# Fitting a nanobody to Rpo11

How can a binder cover a surface where greasy side chains, charged groups and exposed backbone lie side by side? Burying the first is generally favorable, but the others need partners to replace the water they lose. This is the problem posed by a strand edge and adjoining helix of DNA-directed RNA polymerase subunit Rpo11, from a Thermoproteota archaeon.

Target sequence: MEIIVKERTENSLLLTFKGIDLGFLYLLARELLENKNVTNAWARKPHFLIDEVEFFIATKEEDPLKIIDEKIKEIQNKFLKLKKDIEKIAKI

Starting nanobody: QVQLQESGGGLVQAGGSLRLSCAASGSISGILIMGWYRQAPGKQRELLASILSFGIILYADSVKDRFTISRDNAKNTVYLQINSLKPEDTAVYYCNSYVLLSSGTIGRYWGQGTQVTVSS

Co-folded model of the target and the binder:
């Protein structure tokens, strides 16, 4: 997976992803929008034949990099908990 | 307190390479984000590369094919390999990190910078 910073300001970040599904980035954008510091977030695929997804986040005051990192870590912890819960069921 | 210390800068001829290092020390419970920025005279500081807490790497479009970021978690150190250097790469290179302090607070810290000068 490759991630390129196309544009960055103090409160916004435009990224291009290669090697990731559009559906995952839609989920990430929706999760980010639950944070009151996030004013805008979206993902789009500019061309369906090109392995490229654009992702945008804008914030009020916080650094968008910090907010993305915190949200992905939160999502990762949820999946780790789900994995442990499924493993308990499989051992019964 | 947390301190970031850059090293590895210097004078190099165009086409050359340098490896920059940034070591974090102090009352650290964890390092979340480490990154490299540069500032040329009269320009704003720009992000070059960053490693997020779970290992996702981002590059600025201008440097993605020439620069490589890596980290050594055991040493709390981030590296920037800068290849095929051009006179336009002349700048002060800064390390930046978001750090989880022993107090439980997240702080953002800058190093003092290391000069990279590329001669033609």
């Amino acid at each position: 997976m490759e991630i390129i910073v196309k544009e960055r300001t103090e409160n916004s970040l435009l990224l291009t992803f290669k090697g990731i599904d559009l559906g995952f980035l839609y989920l990430l954008a929706r999760e980010l929008l639950e944070n009151k510091n996030v004013t805008n977030a979206w993902a789009r695929k500019p061309h369906f034949l090109i392995d490229e997804v654009e992702f945008f986040i804008a914030t009020k005051e916080e650094d968008p990099l910090k907010i993305i990192d915190e949200k992905i870590k939160e999502i990762q912890n949820k999946f780790l908990k789900l994995k442990k819960d499924i493993e308990k069921i499989a051992k019964i | 307190q947390v301190q970031l210390q850059e090293s590895g800068g210097g004078l190099v001829q165009a086409g050359g390479s340098l490896r920059l290092s940034c070591a974090a020390s102090g009352s650290i419970s964890g390092i979340l984000i480490m990154g490299w920025y540069r500032q040329a005279p009269g320009k704003q500081r720009e992000l070059l590369a960053s490693i997020l807490s779970f290992g996702i790497i981002l590059y600025a479009d201008s440097v993605k094919d020439r620069f490589t970021i890596s980290r050594d978690n055991a040493k709390n150190t981030v590296y920037l390999q800068i290849n095929s250097l051009k006179p336009e790469d002349t700048a002060v290179y800064y390390c930046n990190s978001y750090v989880l302090l022993s107090s439980g607070t997240i702080g953002r810290y800058w190093g003092q910078g290391t000069q990279v000068t590329v001669s033609s």

All structures and binding effects here are computed estimates that no experiment has tested. Numbering is sequential along each chain and follows no antibody scheme. Each candidate makes changes to the incumbent, the best nanobody so far.

## The strand edge and adjoining helix

In the binder's CDR2, S50 grazes target L65, I57 grazes target I3, and Y59 forms backbone hydrogen bonds with target I3 and V5. How do S50K, I57L and Y59H together look for binding?

Poor: predicted binding deteriorates sharply, and no reliable pose emerges. Histidine can make the same backbone bonds as tyrosine, so the charge introduced near target L65 may be the greater problem, though it is not tested alone.

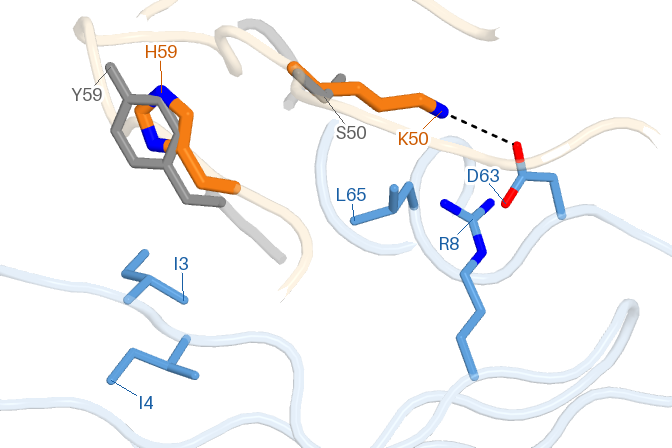
Y59H and S50K near target I3, I4, R8, D63 and L65, with old side chains gray, new ones orange and target residues blue. Only one of the repeated predictions is pictured each time, with dashes for its possible hydrogen bonds; only those that persist from model to model count as bonds in the text.

Binder I33 rests against target D69, S53 hydrogen-bonds to that aspartate, and Y59 pairs with the target strand. Is the I33Y, S53R, Y59V candidate affinity-enhancing, affinity-reducing or neutral?

Strongly affinity-reducing, by prediction. The binder's placement becomes uncertain, perhaps because two much larger side chains crowd target D69.

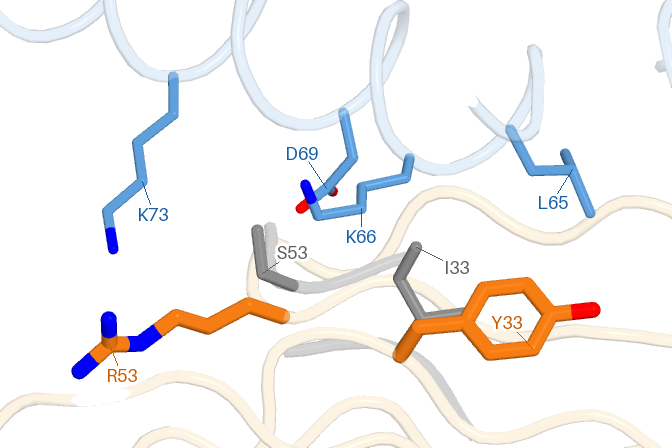
I33Y and S53R, overlaid on the incumbent's pose, with target L65, K66, D69 and K73.

Binder L32 brushes target D69 and K73, and I33 leans on target D69. Binder Y98 lies against target D63 and K66, hydrogen-bonding to the former. Tighter or looser binding after L32M, I33P and Y98R?

Much looser in the model, with no settled arrangement. Proline may distort CDR1, while arginine could be repelled by target K66.

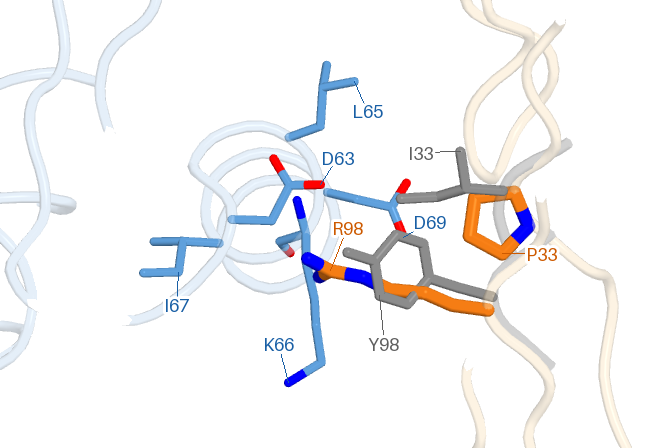
Y98R and I33P, overlaid on the incumbent's pose, with target D63, L65, K66 and D69.

Binder I33 contacts target D69, while F54 only skims target K73 and Q76. Is I33T with F54M harmful or helpful to the complex?

Harmful: modeled binding weakens, and the new contacts cannot be trusted. Threonine may supply too little nonpolar surface, but this pair does not separate the two effects.

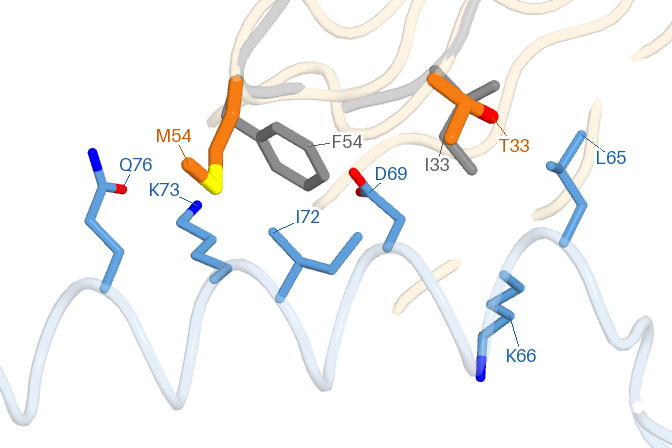
F54M and I33T with target L65, K66, D69, I72, K73 and Q76.

Binder S53 and Y98 hydrogen-bond to target D69 and D63, respectively. Are S53D and Y98R together good or bad news for binding?

Very bad news, the prediction says, and it offers no dependable pose. Replacing a hydroxyl with a carboxylate beside target D69 plausibly adds repulsion to the loss of the tyrosine ring.

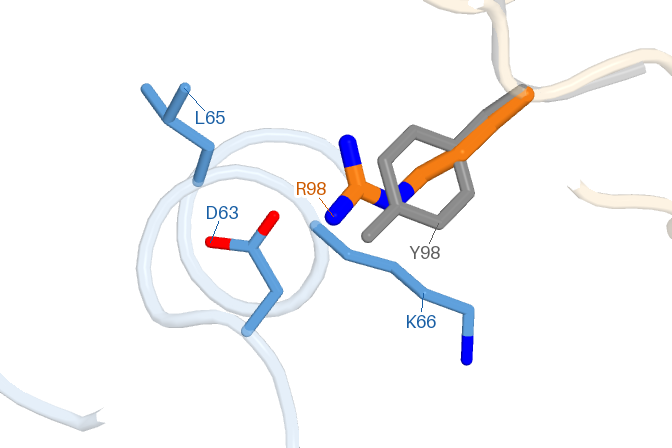
Y98R, overlaid on the incumbent's pose, with target D63, L65 and K66.

## The loops and the hydrophobic patch

Binder S29, in CDR1, has no lasting contact with the target. How does S29F look for binding?

Poor, with a steep fall in predicted binding and no clear docking position. Contacts do not explain this; the bulky ring might alter the loop's shape.

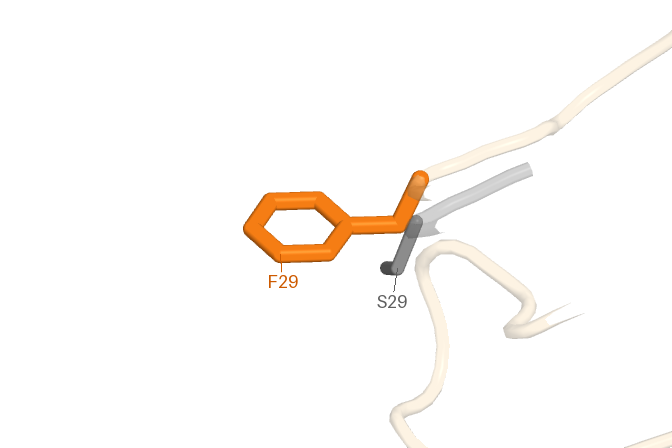
S29F, with no target residue near enough to draw.

Binder L52 lightly touches target L65 and D69, while Y98 covers target D63 and K66. Does L52T with Y98T raise affinity, lower it or leave it alone?

It greatly lowers computed affinity, leaving the pose unresolved. Both replacements are smaller and may fall short of the target surface.

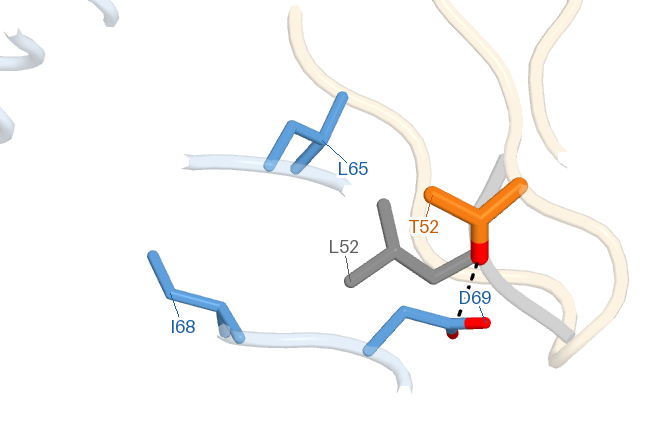
L52T with target L65, I68 and D69.

Binder I57 grazes target I3, L58 nestles among target I3, V5, L15 and L65, and Y98 hydrogen-bonds to target D63. Tighter or looser after I57G, L58N and Y98F?

Far looser, as predicted by a model that finds no convincing fit. Any of the three could contribute: glycine makes the strand flexible, asparagine puts an amide in a greasy patch, and phenylalanine lacks tyrosine's hydroxyl.

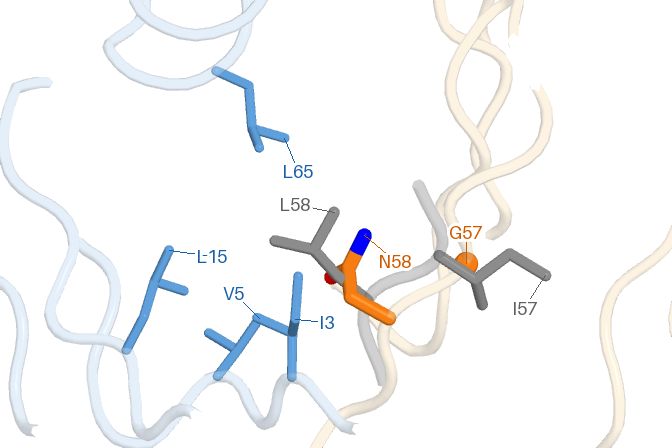
L58N and I57G, overlaid on the incumbent's pose, with target I3, V5, L15 and L65.

Binder I57 just reaches target I3, and V99 in CDR3 makes no regular target contact. Do I57P and V99A harm or help the complex?

They harm predicted binding severely, and the geometry becomes uncertain. Little direct contact is at stake, but proline lacks a backbone NH and could deform the strand leading to binder Y59.

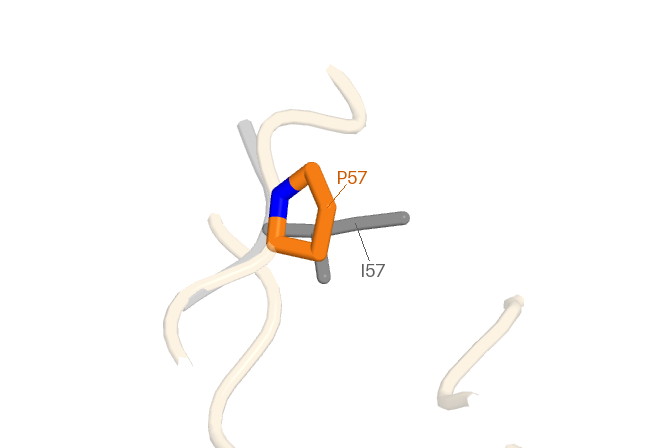
I57P, with no target residue within drawing range.

Binder S53 makes hydrogen bonds to target D69, including through its backbone, while I57 skims target I3. Is S53P with I57L good or bad news?

Bad news: expected binding drops heavily, without a trustworthy pose. Proline has neither a hydroxyl nor an NH, so it probably leaves target D69 short of donors.

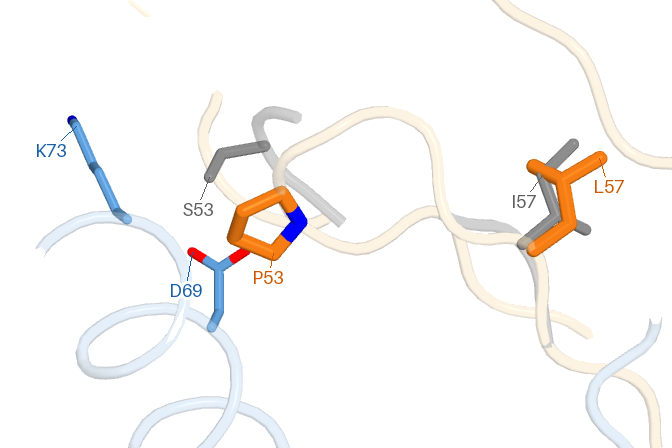
S53P and I57L, overlaid on the incumbent's pose, with target D69 and K73.

Binder L58 occupies the patch formed by target I3, V5, L15 and L65. How does L58K alone look?

Poor; modeled binding deteriorates drastically, and no well-defined complex appears. The likely cause is the cost of burying a charge among hydrocarbon side chains.

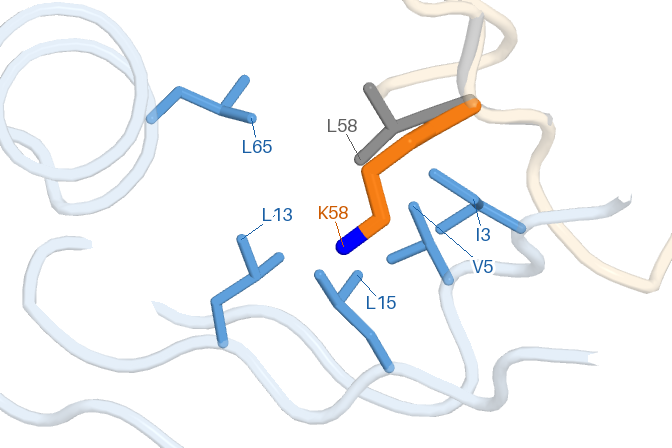
L58K, overlaid on the incumbent's pose, with target I3, V5, L13, L15 and L65.

## The rim and the helix face

The incumbent is still the starting nanobody, whose G30 in CDR1 has no stable target contact and whose I57 brushes target I3. Is G30E with I57T affinity-enhancing, affinity-reducing or neutral?

Affinity-enhancing in the prediction, so both changes carry forward. Binder E30 forms a salt bridge with target K73, while T57 still only brushes target I3. The charge pair is a plausible source of the gain, although threonine, which suits strands, may also contribute.

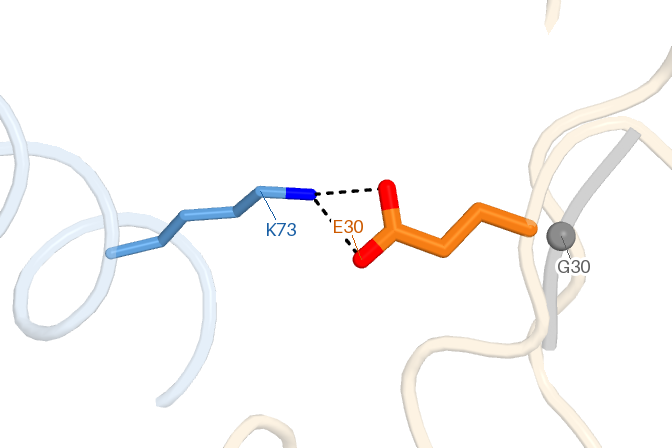
G30E with target K73.

In this incumbent, L52 presses on target L65, and I106 in CDR3 on target K66. Tighter or looser after L52S and I106F?

Much looser, by computation, with the binder's position in doubt. Serine probably gives up hydrophobic contact, and phenylalanine may fit awkwardly beside the lysine.

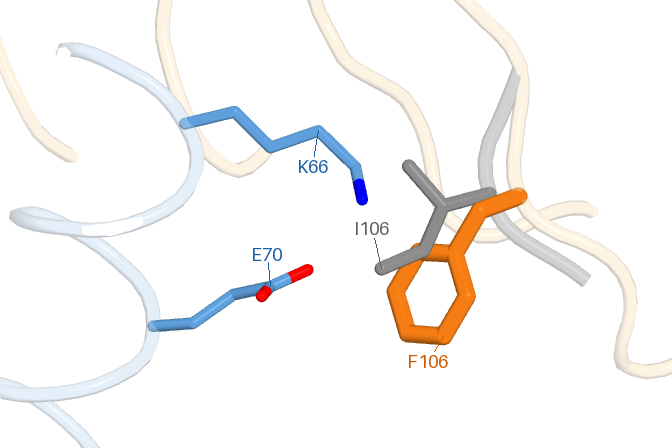
I106F, overlaid on the incumbent's pose, with target K66 and E70.

Binder I33 sits against target L65 and D69, and binder L52 meets the same leucine. Is I33M with L52R harmful or helpful?

Very harmful to predicted binding, and no firm contacts can be assigned. Arginine brings bulk and charge toward target L65, while flexible methionine may not reproduce isoleucine's fit.

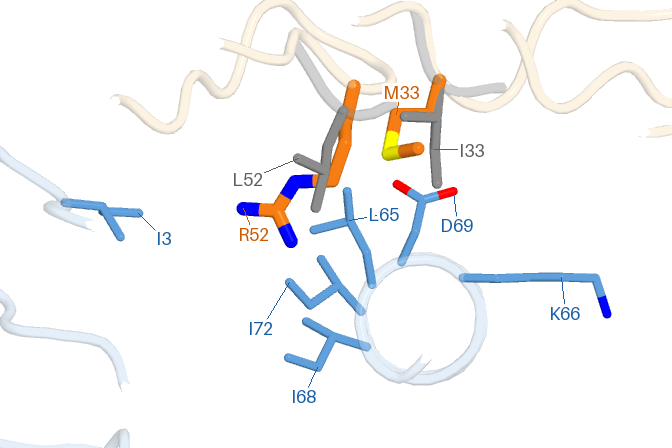
I33M and L52R, overlaid on the incumbent's pose, with target L65, K66, I68, D69 and I72.

With binder I33 resting on target L65 and D69, is I33T by itself good or bad news?

Bad news: the predicted loss is large, and the pose is unreliable. Threonine keeps isoleucine's branching but is shorter and polar, suggesting that this position needs nonpolar bulk.

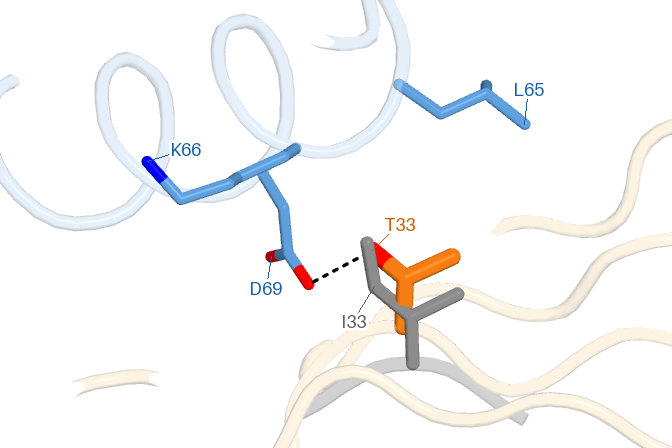
I33T with target L65, K66 and D69.

## Along the helix and its preceding loop

Binder F54, in CDR2, now lies against target K73 and Q76. How does F54L look for binding?

Promising: predicted binding improves greatly, and this candidate becomes the incumbent. Binder L54 keeps both contacts and adds target I72, while binder S53 gains contact with target K73. Leucine probably settles against the helix more closely than the broad, rigid ring can.

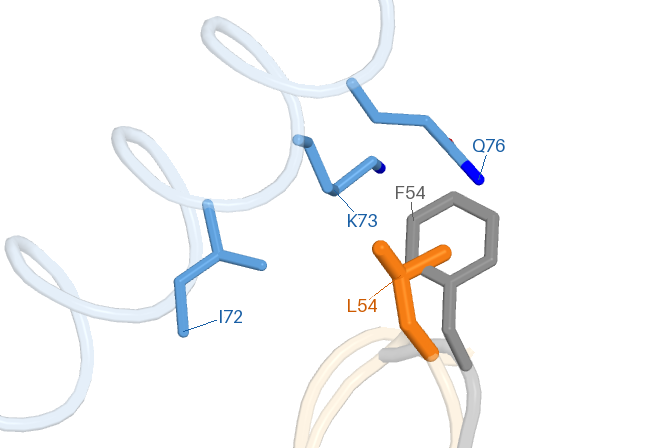
F54L with target I72, K73 and Q76.

Binder L32 skims target D69 and K73, M34 has no persistent target contact, and I106 now only grazes target K66 and E70. Do L32K, M34W and I106T enhance affinity, reduce it or neither?

They enhance computed affinity, and all three are kept. Binder K32 just reaches target D69, T106 just reaches target K66, and W34 still lacks a steady contact. Farther away, binder D61 recovers a backbone hydrogen bond with target V5 and contact with target K6, both seen in the starting design. The benefit may be an indirect adjustment of the fit, and no single change can claim it.

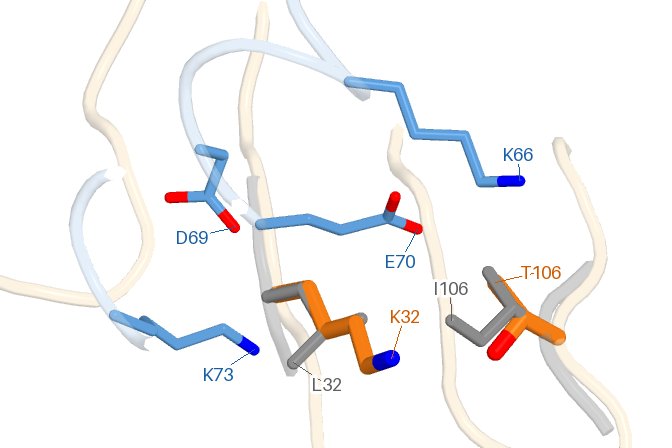
L32K and I106T with target K66, D69, E70 and K73.

Binder I56 leans on target I72, while Y98 hydrogen-bonds to target D63 and covers it along with target K66. Tighter or looser after I56V and Y98N?

Looser in the model, so the incumbent stays. Binder V56 leaves target I72 and merely grazes target I3, while N98 loses the hydrogen bond and only skims target D63 and K66. Binder D61 also loses its backbone bond to target V5 and its packing against target K6. New contacts join binder L47 to target V5 and binder T106 to target K66, and binder K64 forms a salt bridge with target E2. These apparently cannot compensate for what the shorter side chains give up.

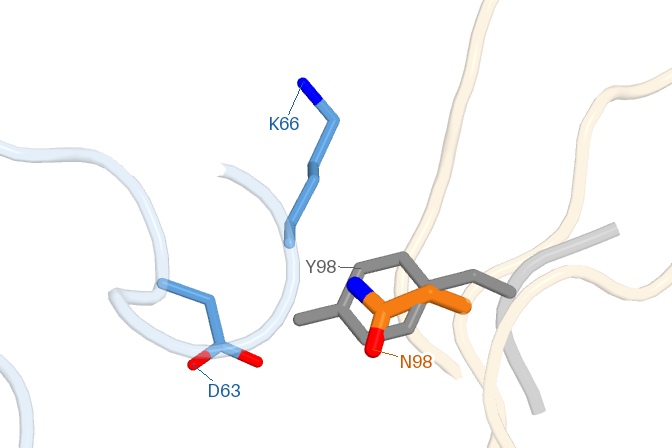
Y98N with target D63 and K66.

## The whole interface

The best design carries G30E, L32K, M34W, F54L, I57T and I106T. Its interface is modeled with confidence, and its predicted binding is far better than that of the starting nanobody.

Final sequence: QVQLQESGGGLVQAGGSLRLSCAASGSISEIKIWGWYRQAPGKQRELLASILSLGITLYADSVKDRFTISRDNAKNTVYLQINSLKPEDTAVYYCNSYVLLSSGTTGRYWGQGTQVTVSS

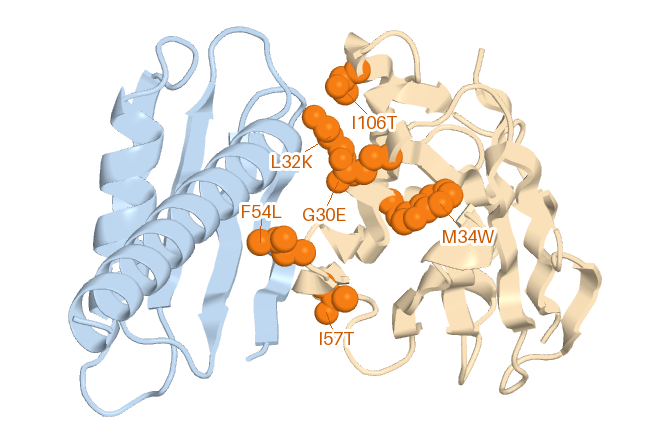
The final complex, with the target pale blue, the binder pale orange and side chains that differ from the start as orange spheres.

At the strand edge, the predictions favor backbone pairing of binder Y59 with target I3 and V5, and of binder D61 with target V5. The acidic side chain of D61 adds a salt bridge to target K6.

Across the hydrophobic patch and helix, they favor aliphatic side chains: binder L58 in the patch, I33 and L52 over target L65, and L54 and I56 against target I72. The evidence is firmest at binder positions 33, 54 and 58, each changed alone.

The target's acids are best served in these models by hydrogen-bond donors, with binder S53 at target D69 and binder Y98 and R108 at target D63. An acid at binder position 30 may help, though its salt bridge is not among the final design's main contacts.

The predictions argue against charge at binder position 58, a small polar residue at 33 and a bulky ring at 29. Less directly, since these changes come in combinations, they also disfavor proline at 33, 53 or 57, polar replacements for L52, and giving up S53 or Y98.